User: The target is bacterial arsenate reductase: MTVSILHNPRCSKSRATLALLDEHDVKVDVILYLEDTPSVDELKSIISKLGIEAHELIRFNESVAGDLGIKTTDERSQQEWIELMVNNPILIERPVVISSDKAAIGRPPENVLDII
The starting minibinder is: SVDEYRAERIVREVERLAKRGGRGVRVRDLERKLREVKRLRKKDDLSEDLALMLSDAQDNLEDLIKKVKAANQ

Here is the predicted structure of the unmutated complex.
Amino acid sequence: MTVSILHNPRCSKSRATLALLDEHDVKVDVILYLEDTPSVDELKSIISKLGIEAHELIRFNESVAGDLGIKTTDERSQQEWIELMVNNPILIERPVVISSDKAAIGRPPENVLDII
Amino acid sequence: SVDEYRAERIVREVERLAKRGGRGVRVRDLERKLREVKRLRKKDDLSEDLALMLSDAQDNLEDLIKKVKAANQ
Repeated sequence: MTVSILHNPRCSKSRATLALLDEHDVKVDVILYLEDTPSVDELKSIISKLGIEAHELIRFNESVAGDLGIKTTDERSQQEWIELMVNNPILIERPVVISSDKAAIGRPPENVLDII
Repeated sequence: SVDEYRAERIVREVERLAKRGGRGVRVRDLERKLREVKRLRKKDDLSEDLALMLSDAQDNLEDLIKKVKAANQ
């Protein structure tokens, strides 16, 4: 079984999640999303697999969220939220583990065990 | 820079605290560290790498504060 991970090496939960996948002998395709950002369509697919609203994938505590003037209470379309994340990938919550039909946010890392 | 030195120091301190699970640390000490991390994250003269590590440190401090507060109740 091969999964993808939206990975940030400077994030402790992202590293712990990758290590957990290795412990379970899962073949992992690592996506350094800050450098290789998912397209709008790819992020739509990921959000659909996660079963969440687009704004729930946003890290509102990042300084760039303040610079953009966005808040959790803003009302924007799904498309608008996704475009913000593609244009400002630091906003994307991590890690995200994606299989063919499911996804999970590794916070805590053990959440990804539900989809492998 | 002075900001880089302070950021590197607090990142290491938070890593050590997270490894111990917040054992032996008062909530107010964690809250002081969180305020410092937030202040440093507003600086625009830090490397991208250090900014990412401060973002992680904030996450870990927030988790630790919740954990230690729950243990004290």
Where do they meet?

Advisor: The binder's third helix lies across target Cys11 and Ser12, facing the positive charges of Arg10, Lys13, Arg59, Arg94 and Arg107. All structures and outcomes here are computed, not measured.

User: What about binder aspartate 49 to glutamate, serine 55 to glutamate, aspartate 56 to threonine and aspartate 59 to glutamine?

Advisor: The originals engage target Arg10, Glu62, Ser12 and three arginines, respectively. Predicted binding is much weaker, with no reliable placement, perhaps because this polar network breaks.

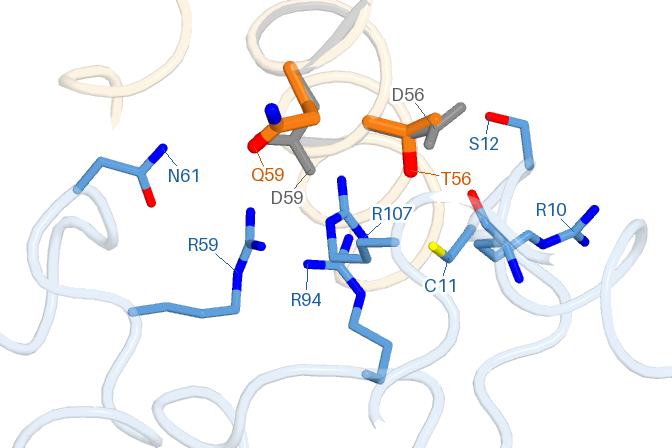
Substitutions to Thr56 and Gln59 near target Ser12 and Arg59, overlaid on the earlier pose (old gray, new orange, target blue). The close-ups each come from a single predicted structure, whose polar contacts are dashed; the text follows the consensus of the predictions, so the two can differ.

User: Aspartate 49 to leucine, leucine 52 to phenylalanine, glutamine 58 to isoleucine and aspartate 59 to asparagine?

Advisor: Both aspartates pair with target arginines, Leu52 meets target Arg10 and Leu34, and Gln58 grazes target Asn61. This candidate greatly underperforms in silico. Its placement is uncertain, plausibly from lost salt bridges.

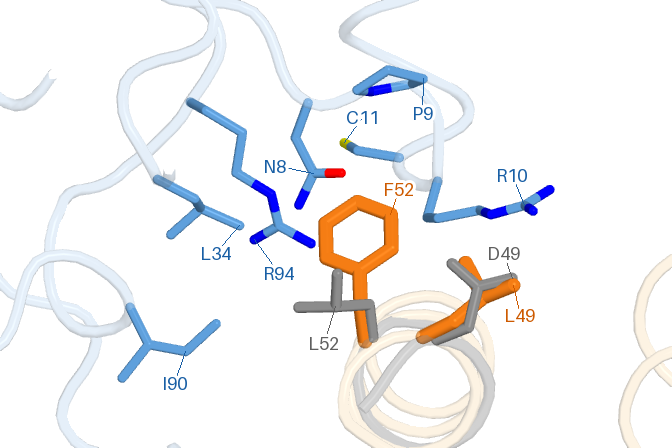
Substitutions to Phe52 and Leu49, overlaid near target Arg10 and Leu34.

User: Arginine 41 to methionine and aspartate 44 to lysine?

Advisor: Arg41, in helix two, bonds to target Asn61 and Glu62; loop residue Asp44 has no steady partner. Predicted binding is stronger, making this the current lead. Met41 only brushes the target, but Lys44 pairs with target Asp67, a charge match that may explain the gain.

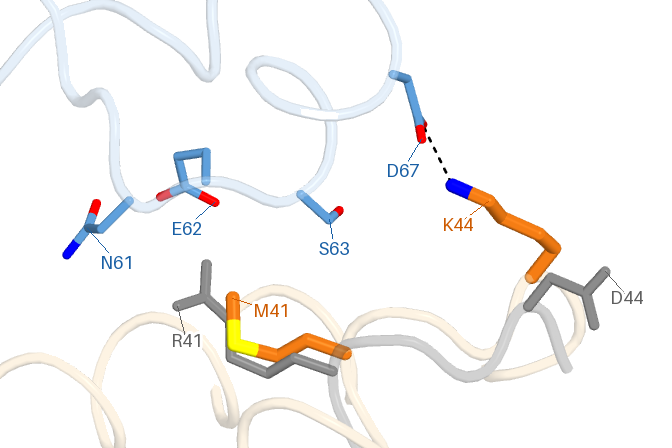
Substitutions to Met41 and Lys44 near target Glu62 and Asp67.

User: Lysine 44 to arginine, aspartate 59 to leucine, asparagine 60 to aspartate and aspartate 63 to alanine?

Advisor: These engage target Asp67, the arginine cluster, Ser12 and Lys13, respectively. Predicted affinity is far lower, with no dependable pose. Removing two acids facing positive charges probably hurts.

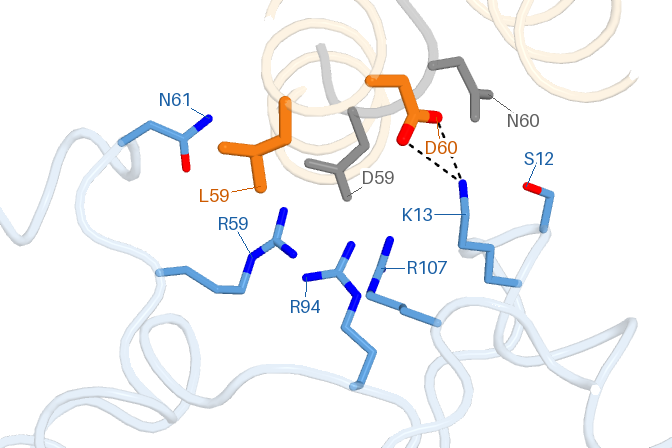
Substitutions to Leu59 and Asp60 near target Arg59 and Ser12.

User: Methionine 41 to glycine, methionine 53 to tyrosine and aspartate 56 to proline?

Advisor: Met41 skims target Glu62, Met53 rests against target Arg10, and Asp56 hydrogen-bonds to target Ser12. The set is predicted to diminish binding sharply. Docking is unresolved; proline and glycine may destabilize their helices.

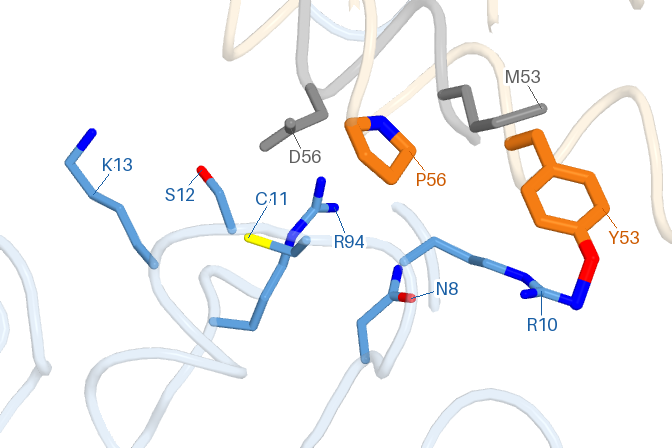
Substitutions to Pro56 and Tyr53 near target Ser12 and Arg10.

User: Lysine 44 to asparagine, aspartate 49 to tyrosine and asparagine 60 to isoleucine?

Advisor: Their target partners are Asp67, Arg10 and Ser12. Predicted binding is far weaker. Tyr49 still leans on that arginine, but both salt bridges and the serine hydrogen bond vanish, the likely cost.

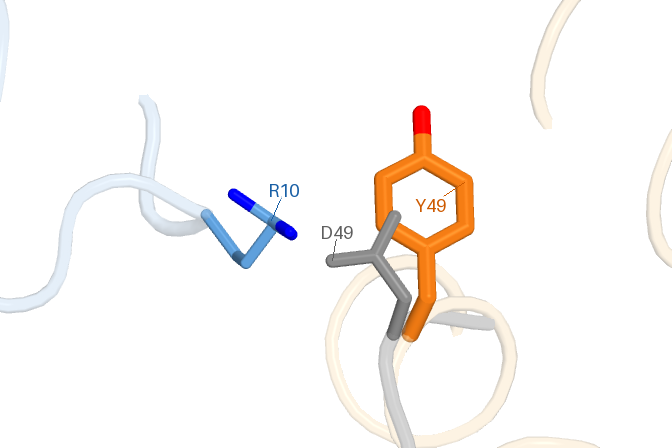
Substitution to Tyr49 near target Arg10.

User: Alanine 18 to lysine and leucine 52 to methionine?

Advisor: Ala18, in helix one, lacks steady contacts; Leu52 nestles against target Arg10 and Leu34. The pair underperforms badly in silico. No trustworthy pose emerges, and the contacts don't explain why.

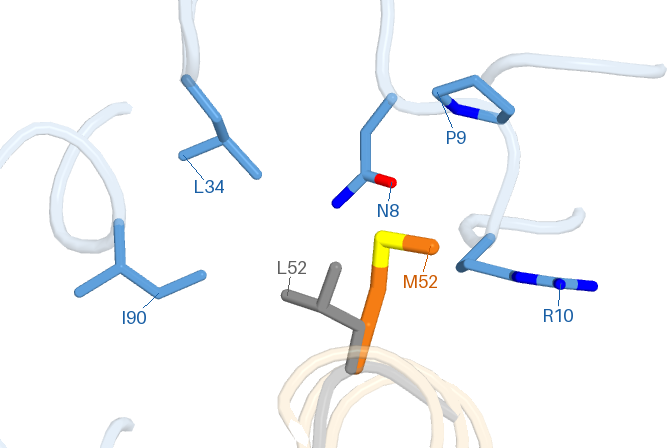
Substitution to Met52, overlaid near target Arg10 and Leu34.

User: Leucine 52 to phenylalanine and serine 55 to leucine?

Advisor: Leu52 touches target Leu34; Ser55 hydrogen-bonds to target Arg59, Glu62 and Arg94. Predicted affinity is much lower. The binder shifts, possibly from added bulk: Phe52 keeps only target Arg10, Leu55 has no partner, and binder Lys44 and Asp49 lose their salt bridges.

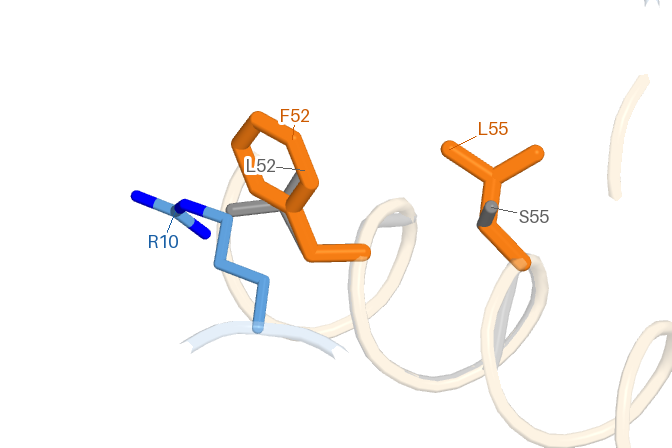
Substitutions to Phe52 and Leu55 with target Arg10, old binder overlaid.

User: Serine 55 to glutamine and asparagine 60 to tyrosine?

Advisor: Ser55 holds those three partners, and Asn60 bonds to target Ser12. Predicted binding weakens greatly, leaving placement unclear. Even polar replacements may be too large here.

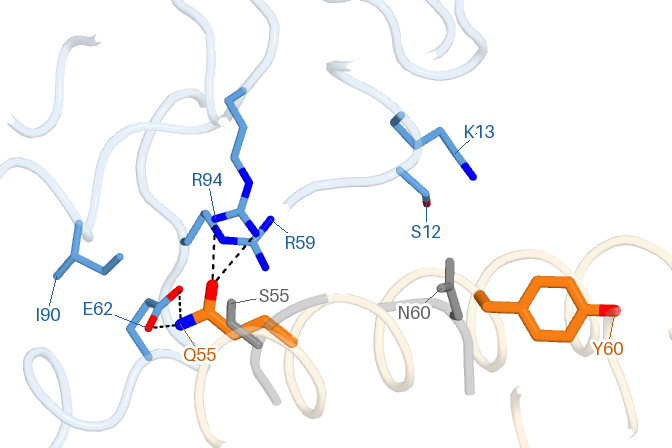
Substitutions to Gln55 and Tyr60 near target Glu62 and Ser12.

User: Methionine 53 to alanine and serine 55 to arginine?

Advisor: Both originals contact target arginines. In silico, this candidate falls far short, without a credible pose. Arg55 could bring crowding and repulsion, while Ala53 offers less packing surface.

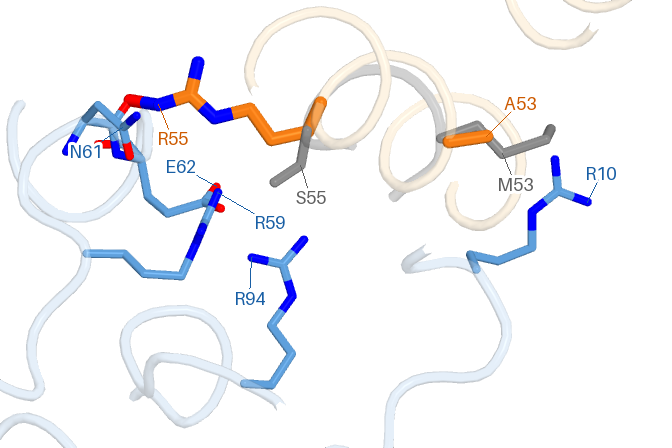
Substitutions to Arg55 and Ala53 near target Arg59 and Arg10.

User: Valine 14 to threonine, lysine 44 to aspartate, glutamate 62 to asparagine and aspartate 63 to glutamate?

Advisor: Val14 lacks a partner, binder Glu62 grazes target Asn61, and Lys44 and Asp63 pair with target Asp67 and Lys13. Predicted affinity is about unchanged, so the current lead stays. Glu63 adds a bridge to target Arg107, perhaps offsetting the one lost at 44.

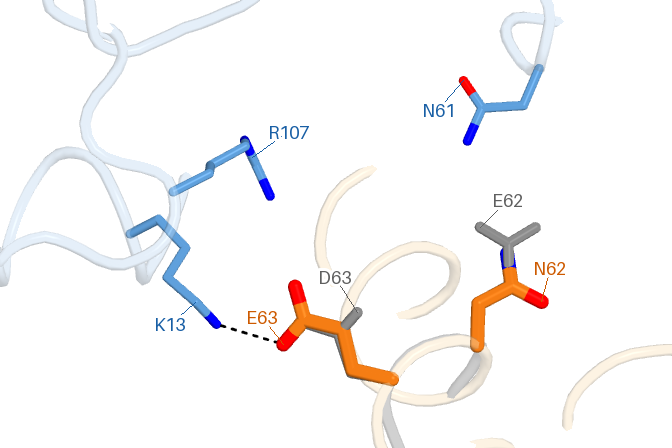
Substitutions to Glu63 and Asn62 near target Lys13, Arg107 and Asn61.

User: Arginine 6 to alanine, alanine 18 to lysine and glutamine 58 to arginine?

Advisor: Only Gln58 has a steady partner, target Asn61. This candidate outperforms in silico and becomes the current lead. Arg58 keeps that contact and Lys18 brushes target Ser12, while two links to target Arg94 disappear, leaving the gain unexplained.

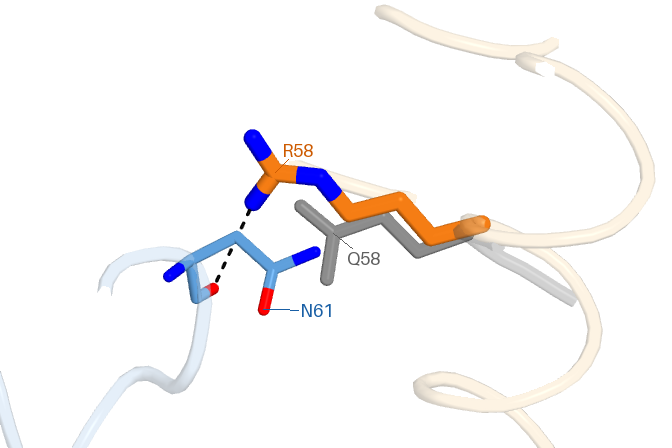
Substitution to Arg58 near target Asn61.

User: Glutamate 48 to leucine, alanine 51 to glutamine, leucine 52 to methionine and lysine 67 to alanine?

Advisor: Among these third-helix residues, only Leu52 engages the target, at Arg10, Leu34 and Ile90. The set is predicted to boost binding and carries forward. Met52 keeps those contacts, Leu48 reaches target Ile90, and Arg58 gains a bridge to target Glu62. Broader hydrophobic packing may contribute.

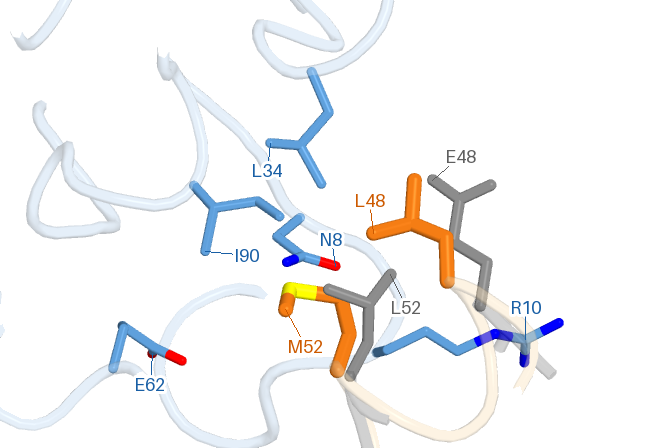
Substitutions to Met52 and Leu48 near target Leu34 and Ile90.

User: Glutamine 51 to glutamate and arginine 58 to glutamine?

Advisor: Gln51 is unengaged; Arg58 holds target Asn61 and Glu62. Predicted binding is similar, so the current lead stands. Glu51 nears target Glu62, and Gln58 retains target Asn61. Less repulsion from target Arg59 may balance the lost bridge.

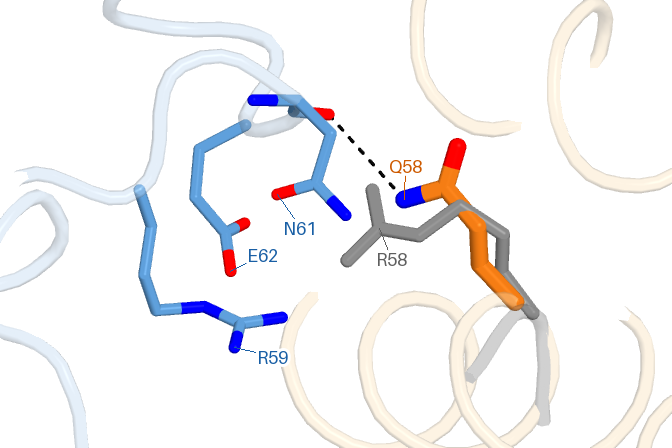
Substitution to Gln58 near target Arg59, Asn61 and Glu62.

User: Lysine 18 to asparagine, glutamine 51 to lysine and arginine 58 to glutamate?

Advisor: Lys18 bonds to target Ser12, Arg58 to target Asn61 and Glu62, and Gln51 to nothing. Predicted affinity drops steeply. Asn18 disengages, Lys51 skims target Ser63, Glu58 bonds to target Asn61 but loses its backbone, and Leu48 leaves target Ile90. These losses probably add up.

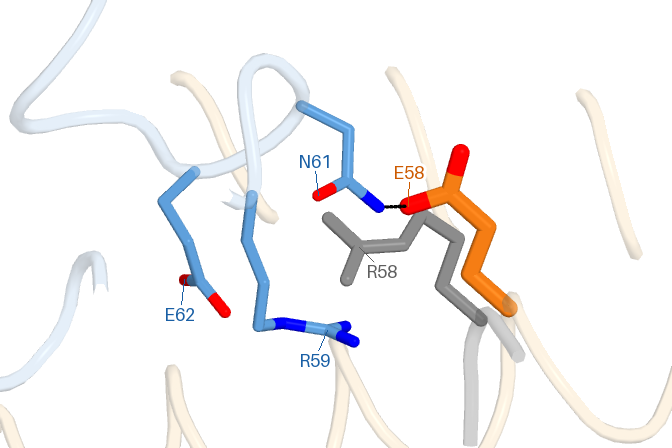
Substitution to Glu58 near target Asn61 and Glu62.

User: Aspartate 49 to glutamate and aspartate 56 to tyrosine?

Advisor: Asp49 pairs with target Arg10; Asp56 sits against target Cys11 and Ser12. Predicted binding is much weaker, with no settled pose. A bulky ring probably cannot mimic aspartate's hydrogen bonds.

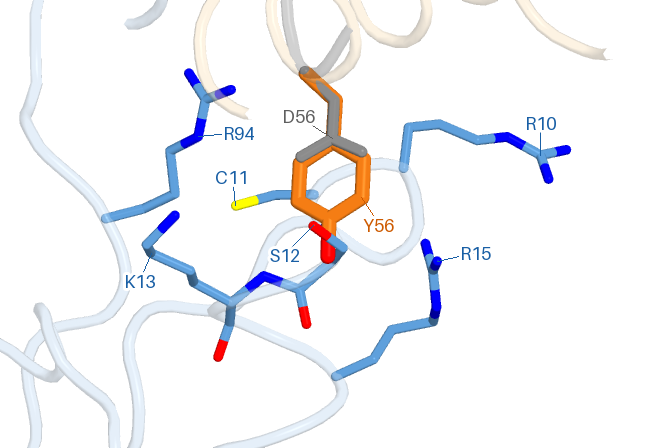
Substitution to Tyr56, overlaid near target Cys11 and Ser12.

User: Lysine 18 to arginine, aspartate 49 to glutamate and aspartate 56 to leucine?

Advisor: Lys18 and Asp56 share target Ser12, while Asp49 holds target Arg10. This candidate underperforms heavily in silico and cannot be placed reliably. Leucine's side chain cannot hydrogen-bond, though lengthening residue 49 may also matter.

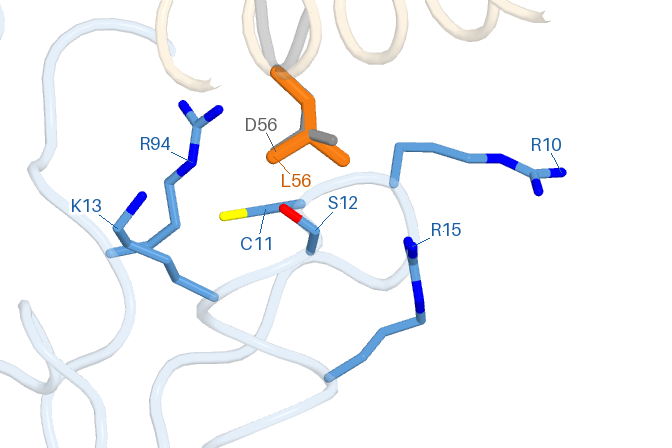
Substitution to Leu56, overlaid near target Cys11 and Ser12.

User: Which design is best overall?

Advisor: The one carrying Ala6, Lys18, Met41, Lys44, Leu48, Gln51, Met52, Arg58 and Ala67, with predicted binding far stronger than the start: SVDEYAAERIVREVERLKKRGGRGVRVRDLERKLREVKRLMKKKDLSLDLQMMLSDARDNLEDLIKAVKAANQ

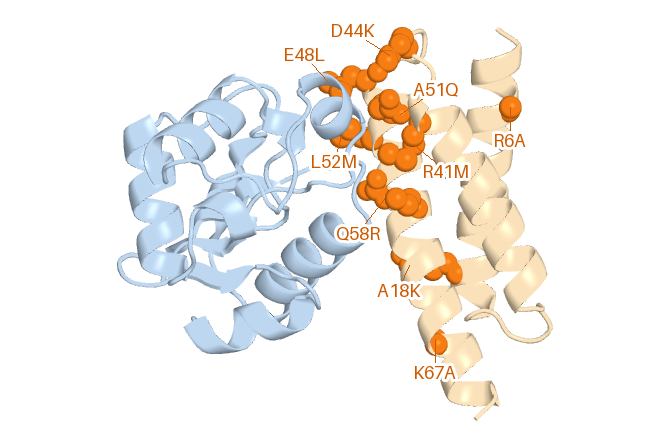
The final complex, target pale blue and binder pale orange, with substituted side chains as orange spheres.

User: What does this target want?

Advisor: The predictions favor a helix with an acidic face: Asp49 for target Arg10, Asp56 for target Cys11 and Ser12, Asp59 for target Arg59 and Arg107, and an acid at 63 for target Lys13. Compact Ser55 and Asn60 supply hydrogen bonds.

They also favor hydrophobic side chains at binder 48, 52 and 53 against target Ile90, Leu34 and Arg10, arginine or glutamine at 58 for target Asn61, and lysines at 18 and 44 for target Ser12 and Asp67. Substitutions come in groups, so individual roles are inferred, and context matters: Lys18 and Met52 fare poorly as a pair in an earlier background. The predictions argue against enlarging residue 55 or 60 and against replacing the aspartates at 49, 56 and 59.